# Designing a minibinder against microsporidian transcription elongation factor 1 homolog

Target sequence: MGRKKTLRSKLRTKKKKHALESRFNCPECSNENVVHCKVDRKINRGSAFCTVCGASFGCSVNNLTQPIDVYSNWIDSLTDK

Starting binder: SAAMEARAAALYARIGRNYVRNNRDDPEIRRAGRELDRVVRAARRMASAREYRLRVKRVFKRIVDIIRRRQQEEQQQQHQ

Predicted complex (target, then binder):
Amino acid sequence: MGRKKTLRSKLRTKKKKHALESRFNCPECSNENVVHCKVDRKINRGSAFCTVCGASFGCSVNNLTQPIDVYSNWIDSLTDK
Amino acid sequence: SAAMEARAAALYARIGRNYVRNNRDDPEIRRAGRELDRVVRAARRMASAREYRLRVKRVFKRIVDIIRRRQQEEQQQQHQ
């Protein structure tokens, strides 16, 4: 029968399917998956930093802000606002 | 600068394509992925690097919004 294939298939095929990433490519050094983005709702701050080159970014956040939004704000800050 | 606008667009496009690749069985994400590809292919015909970045970002945000909605749906399924 297929009783284990459903569980195994769910774990393998759905893993990370609808996950929003918290690691991204660094906009400064271009290394892949080295930027960590965090949202701290206790202080309403979002932060992003590169574990390779040390580049960092900070911004204010609200209850709707997610780590990907912090990264988006960093990307936008690289251009003239 | 135009160089920084193009770099920002590339970062958005890369993330958007990763989400599309990881969610190929979602028809709404596939539709947004086709729009992303269309924008990227049209980059040379756009009036400015800023226009290109803004259009890529728009599609990127649509993809992120779809994924957020799917996460909420997955939470509801776990309550069954």

All structures and effects on binding here are a model's predictions, not measurements.

## 1. R7Y

Binder R7, in helix 1, rests on target P27 and hydrogen-bonds to its backbone and to S30. Would R7Y be a step backward?

Result: No, the prediction is more like standing still, so the starting binder remains the template. Tyrosine reproduces these contacts and adds target L78, suggesting that the positive charge is dispensable.

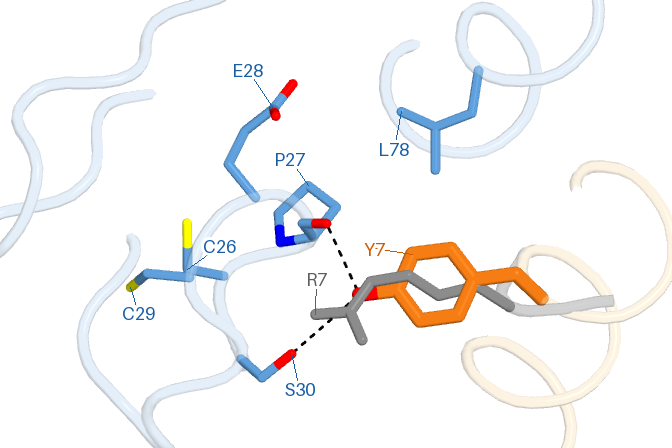
R7Y near target P27, S30 and L78, with the old side chain gray, the new one orange and target residues blue. Dashes in these pictures mark polar contacts in a single prediction; only those that persist from model to model count as bonds in the text.

## 2. N22D

Binder N22, in helix 1, has no lasting target contact. Is the N22D mutant predicted to bind more strongly?

Result: No, it appears comparable, and the template stands. Aspartate finds no partner in this pose either.

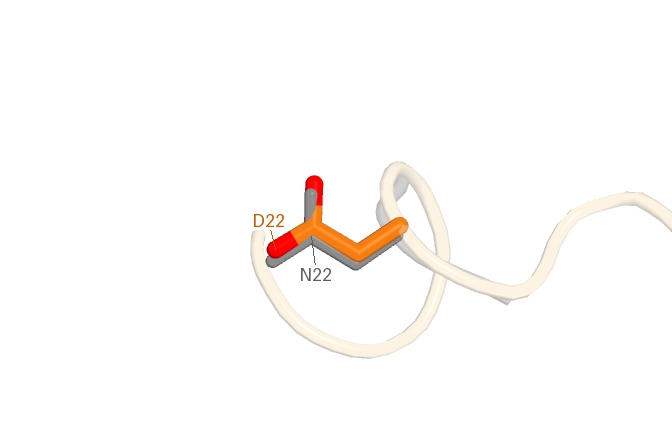
N22D, with no target residue close enough to draw.

## 3. R53L

Binder R53, in helix 3, forms a salt bridge with target D76 and lies against T79. Should R53L go into affinity maturation?

Result: Optional; predicted binding is unaffected, and R53 stays. Leucine keeps the T79 contact but loses the bridge, which seems expendable, perhaps because binder K57 also pairs with D76.

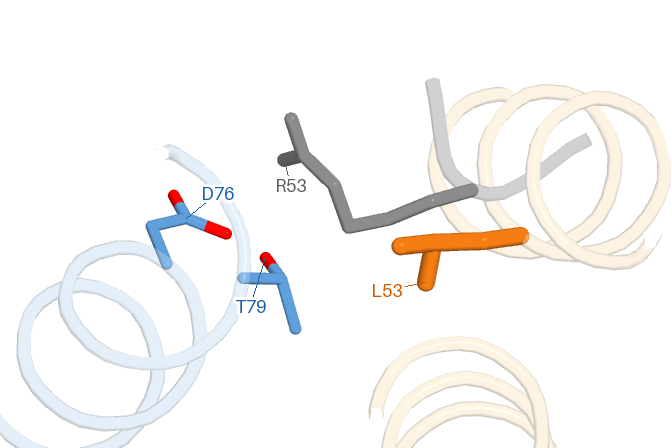
R53L beside target D76 and T79.

## 4. R70M

Binder R70, in helix 3, leans on target H18. How is binding affected by R70M?

Result: Hardly at all in the model, so the template is unchanged. Methionine makes no persistent contact, implying that this one contributes little.

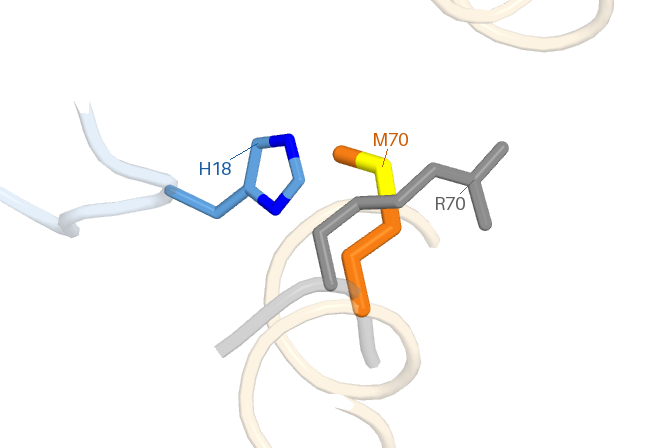
R70M beside target H18.

## 5. Q71R

Binder Q71, in helix 3, touches target H18 and hydrogen-bonds to its backbone. Would Q71R set the binder back?

Result: No, predicted binding holds level, and Q71 stays. Arginine lies against target H18 and L20, so extra packing may offset the lost hydrogen bond.

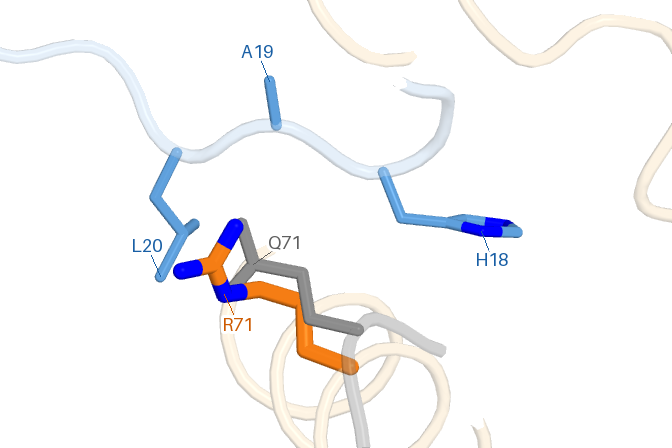
Q71R near target H18, A19 and L20.

## 6. E74Y

Binder E74, in helix 3, hydrogen-bonds to target H18. Is the E74Y mutant predicted to bind more strongly?

Result: Yes, it appears to, and it becomes the template. Tyrosine makes no lasting target contact in this pose, so the contacts do not explain the gain.

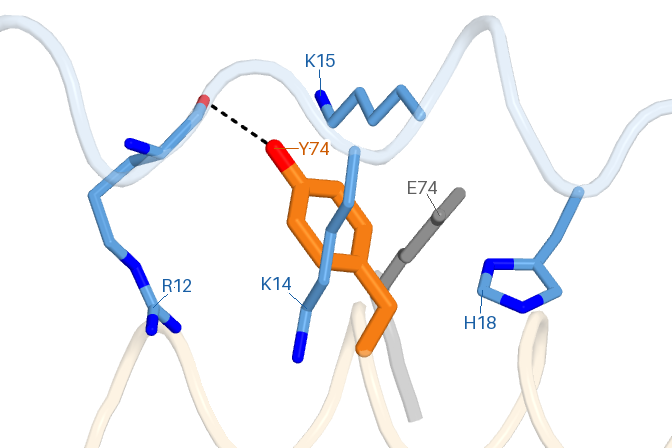
E74Y with target R12, K14, K15 and H18.

## 7. H79N

Binder H79, at the end of helix 3, has no regular target partner. Should H79N go into affinity maturation?

Result: Optional; modelled binding seems unaffected, and H79 stays. Asparagine is equally uninvolved in the interface.

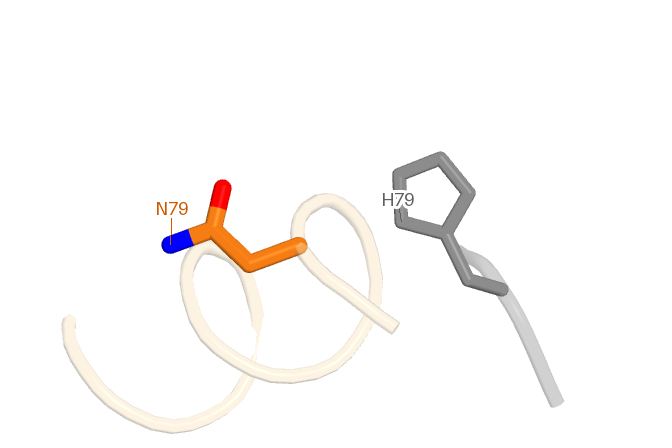
H79N, with the old binder laid onto the new pose and no target residue close enough to draw.

## 8. R14K

Binder R14, in helix 1, forms a salt bridge with target E32. How is binding affected by R14K?

Result: It isn't, really, according to the prediction, so R14 stays. Lysine preserves both the charge and the bridge.

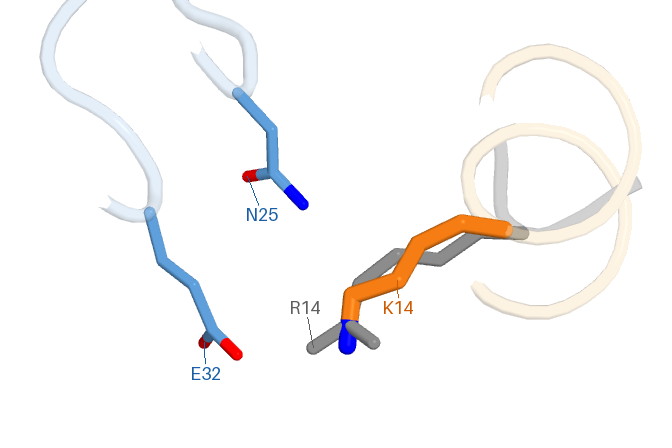
R14K near target N25 and E32.

## 9. A13I and Y74E

Neither binder A13, in helix 1, nor Y74 holds a steady target contact. Would A13I with Y74E be a step backward?

Result: Yes, predicted binding worsens, and both are dropped. I13 makes no lasting contact, while E74 regains its hydrogen bond to target H18. The decline fits the preference for tyrosine in mutant 6, though A13I may contribute.

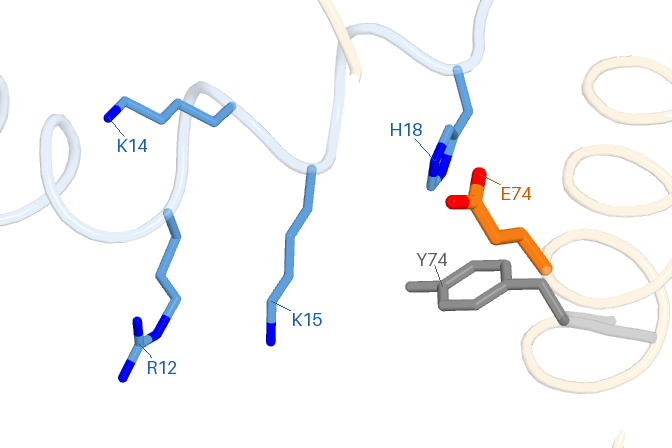
Y74E with target R12, K14, K15 and H18.

## 10. L11V

Binder L11, in helix 1, nestles against target P27 and I75. Is the L11V mutant predicted to bind more strongly?

Result: Yes, by a wide margin, and it becomes the template. Valine sits against target Y71 instead. Binder R14 loses its bridge to target E32, and binder R53 a hydrogen bond to target T79. The shorter side chain may let helix 1 settle into a better overall fit.

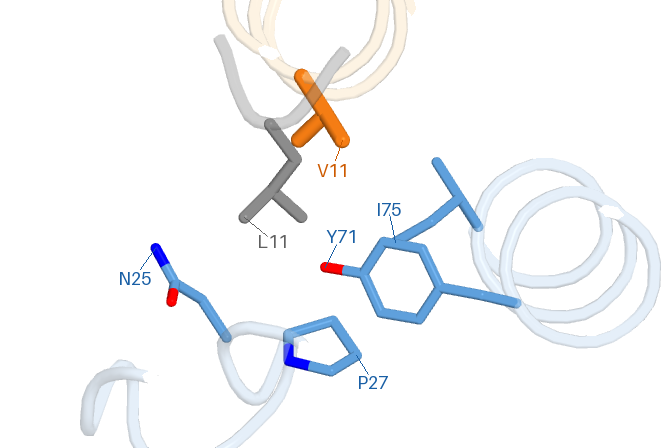
L11V among target N25, P27, Y71 and I75.

## 11. D25W and Q71D

Binder D25, in a loop, now forms a salt bridge with target K17, while binder Q71 hydrogen-bonds to the target's H18 backbone. Should D25W with Q71D go into affinity maturation?

Result: No; the pair is predicted to undermine binding severely and is discarded. W25 has no stable partner, D71 only grazes target K16, and binder N23 and Y74 lose hydrogen bonds to target H18. The hold on this target loop probably loosens, though either substitution could be responsible.

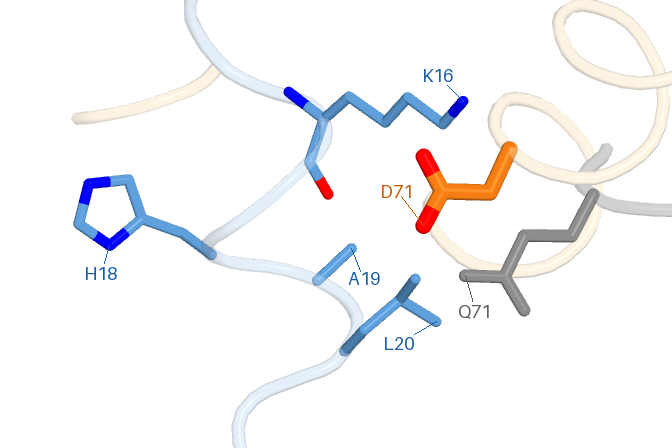
Q71D near target K16, H18, A19 and L20.

## 12. Y19L

Binder Y19, in helix 1, lies across target L20 and I68. How is binding affected by Y19L?

Result: Negatively, in the model, so Y19 stays. Leucine keeps neither contact, and binder Y74 loses the hold it has in this template on target H18. Bridging the target's loop and helix likely takes the reach of an aromatic ring.

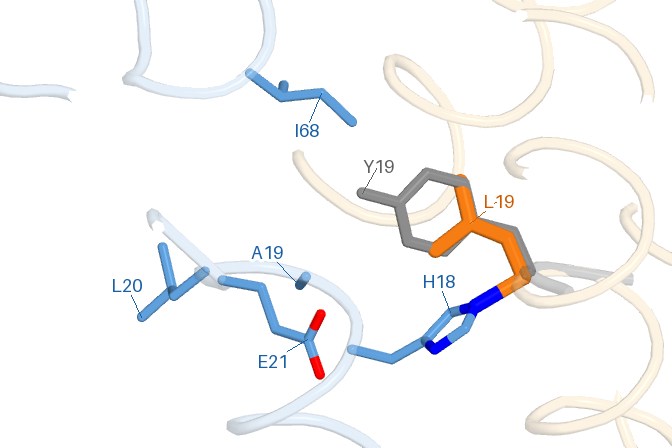
Y19L near target L20, E21 and I68.

## 13. N22D and F60L

Binder N22 now brushes target K16 and K17, and binder F60, in helix 3, presses on target I68. Would N22D with F60L be a step backward?

Result: No, a predicted step forward, and both enter the template. D22 packs against target K16 and forms a salt bridge with it, while L60 retains I68. N22D made no difference in mutant 2, but a lysine is now within reach. The bridge plausibly helps, although neither substitution is tested alone on this template.

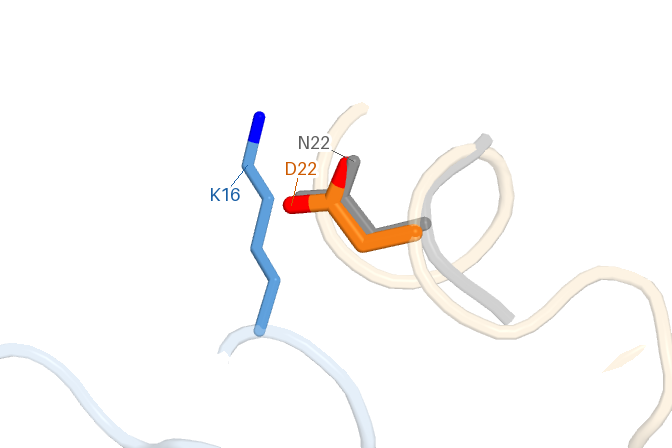
N22D beside target K16.

## 14. D37N

Binder D37, in helix 2, makes no sustained target contact. Is the D37N mutant predicted to bind more strongly?

Result: No, it appears comparable, and D37 stays. Asparagine also remains clear of the target, so this charge probably matters little.

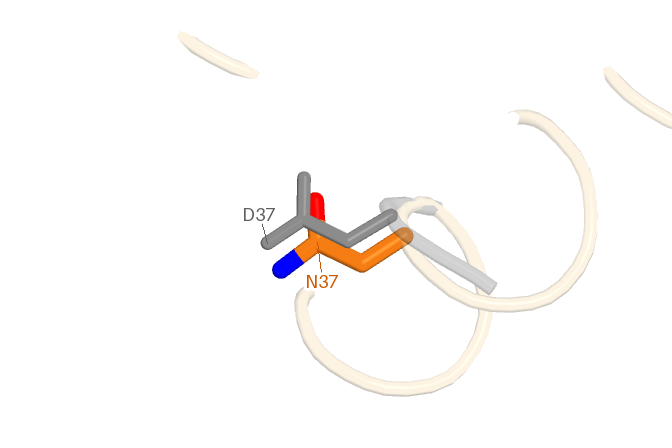
D37N, with no target residue close enough to draw.

## 15. M4L and E5L

Early in helix 1, binder M4 touches target L78 and binder E5 touches target T79. Should M4L with E5L go into affinity maturation?

Result: No; predicted binding falls sharply, and neither is kept. L4 contacts target P27, I75, L78 and T79, and L5 retains T79. However, binder Y12 loses its hydrogen bonds to target S72 and D76, and trades packing on I75 for Y71. The added packing may pull the helix out of its better position.

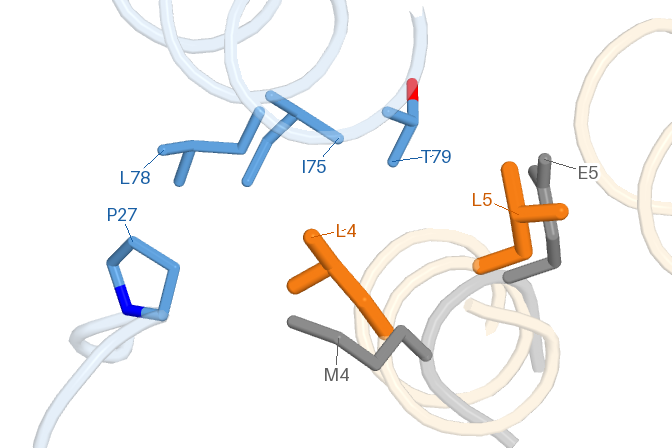
M4L and E5L near target P27, I75, L78 and T79, with the old binder laid onto the new pose.

## 16. Y12Q and Y74W

Binder Y12, in helix 1, rests on target S72 and I75 and hydrogen-bonds to the S72 backbone and D76. Binder Y74 both packs against and hydrogen-bonds to target H18. How is binding affected by Y12Q with Y74W?

Result: Very negatively, by prediction, so both tyrosines stay. The model cannot place this mutant with confidence, leaving its contacts unknown. Losing the well-connected Y12 ring is a plausible cause, but Y74W could share the blame.

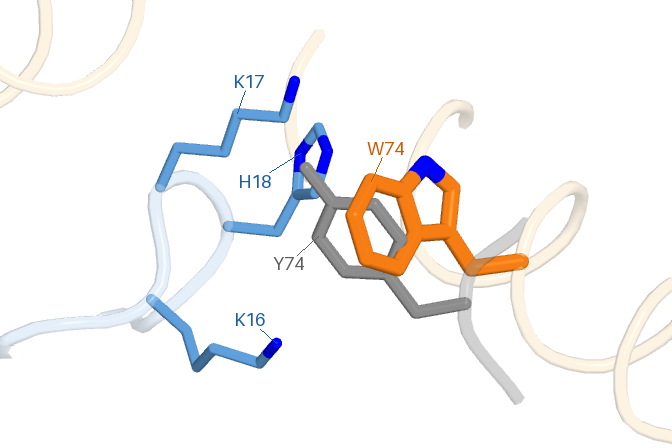
Y74W near target K16, K17 and H18.

## 17. R14T and N23D

Binder R14 now only skims target N25, while binder N23, in a loop, hydrogen-bonds to the target's H18 backbone. Would R14T with N23D be a step backward?

Result: Yes, a large predicted one, and the template stands. T14 has no lasting contact, and D23 scarcely reaches target K17 and H18. Binder Y19 also loses target I68, and binder D26 its hydrogen bond to target H18. Aspartate lacks asparagine's side-chain hydrogen-bond donor, which might unsettle the loop, but R14T cannot be excluded.

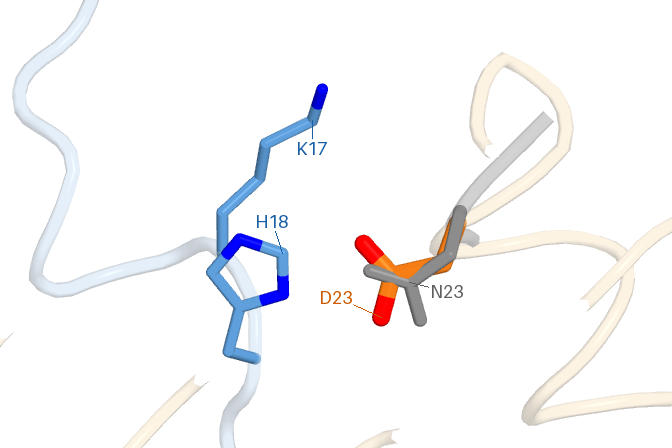
N23D beside target K17 and H18.

## 18. L60V

Binder L60 sits against target I68. Is the L60V mutant predicted to bind more strongly?

Result: No, it appears to bind far more weakly, and L60 stays. No reliable pose emerges. Phenylalanine and leucine both reach I68, so valine may be too short to fill this space.

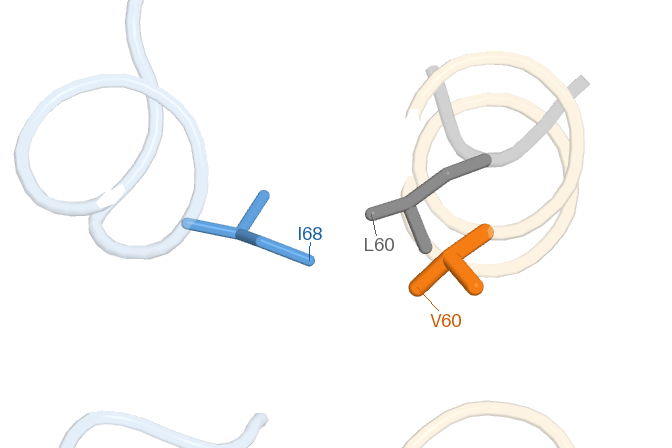
L60V beside target I68.

## The best design

Mutant 13 is the best overall. It carries L11V, N22D, F60L and E74Y, and is predicted to bind far better than the starting binder, with a confidently modelled interface.

Final binder: SAAMEARAAAVYARIGRNYVRDNRDDPEIRRAGRELDRVVRAARRMASAREYRLRVKRVLKRIVDIIRRRQQEYQQQQHQ

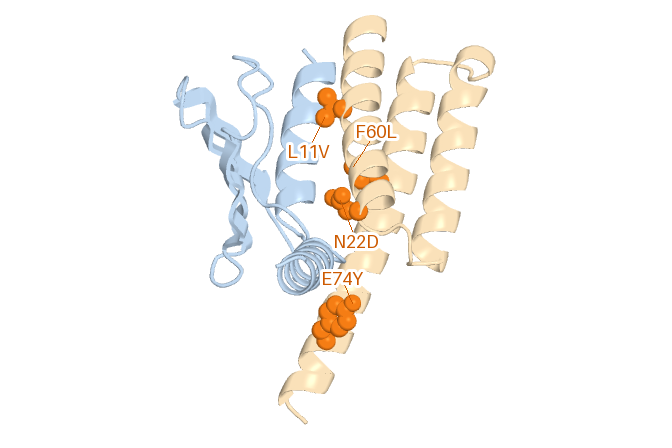
The final complex, with the target pale blue, the binder pale orange and side chains that differ from the start as orange spheres.

## What this target wants

The predictions favor hydrophobic side chains of the right size against the target's helix. Valine at binder position 11 joins I15 on target Y71, while leucine at 60 joins V64 on target I68. Tyrosine at binder position 19 spans target L20 and I68, and tyrosine at 12 combines packing with hydrogen bonds around target S72, I75 and D76.

Along target K16 to H18, the favored design offers charged and polar partners. Binder D22 and D25 pair with the lysines, while binder N23, D26, Q71 and Y74 hydrogen-bond to H18. Much of this evidence comes from paired substitutions, so individual contributions are uncertain, although tyrosine at 74 outperforms glutamate on its own.

The predictions argue against leucine at binder position 19, valine at 60, and changes that disturb Y12 or the contacts with target H18. Extra packing at the start of helix 1 is no guarantee of a gain, and the single substitutions tried at binder positions 7, 14, 37, 53, 70, 71 and 79 make little predicted difference on their templates.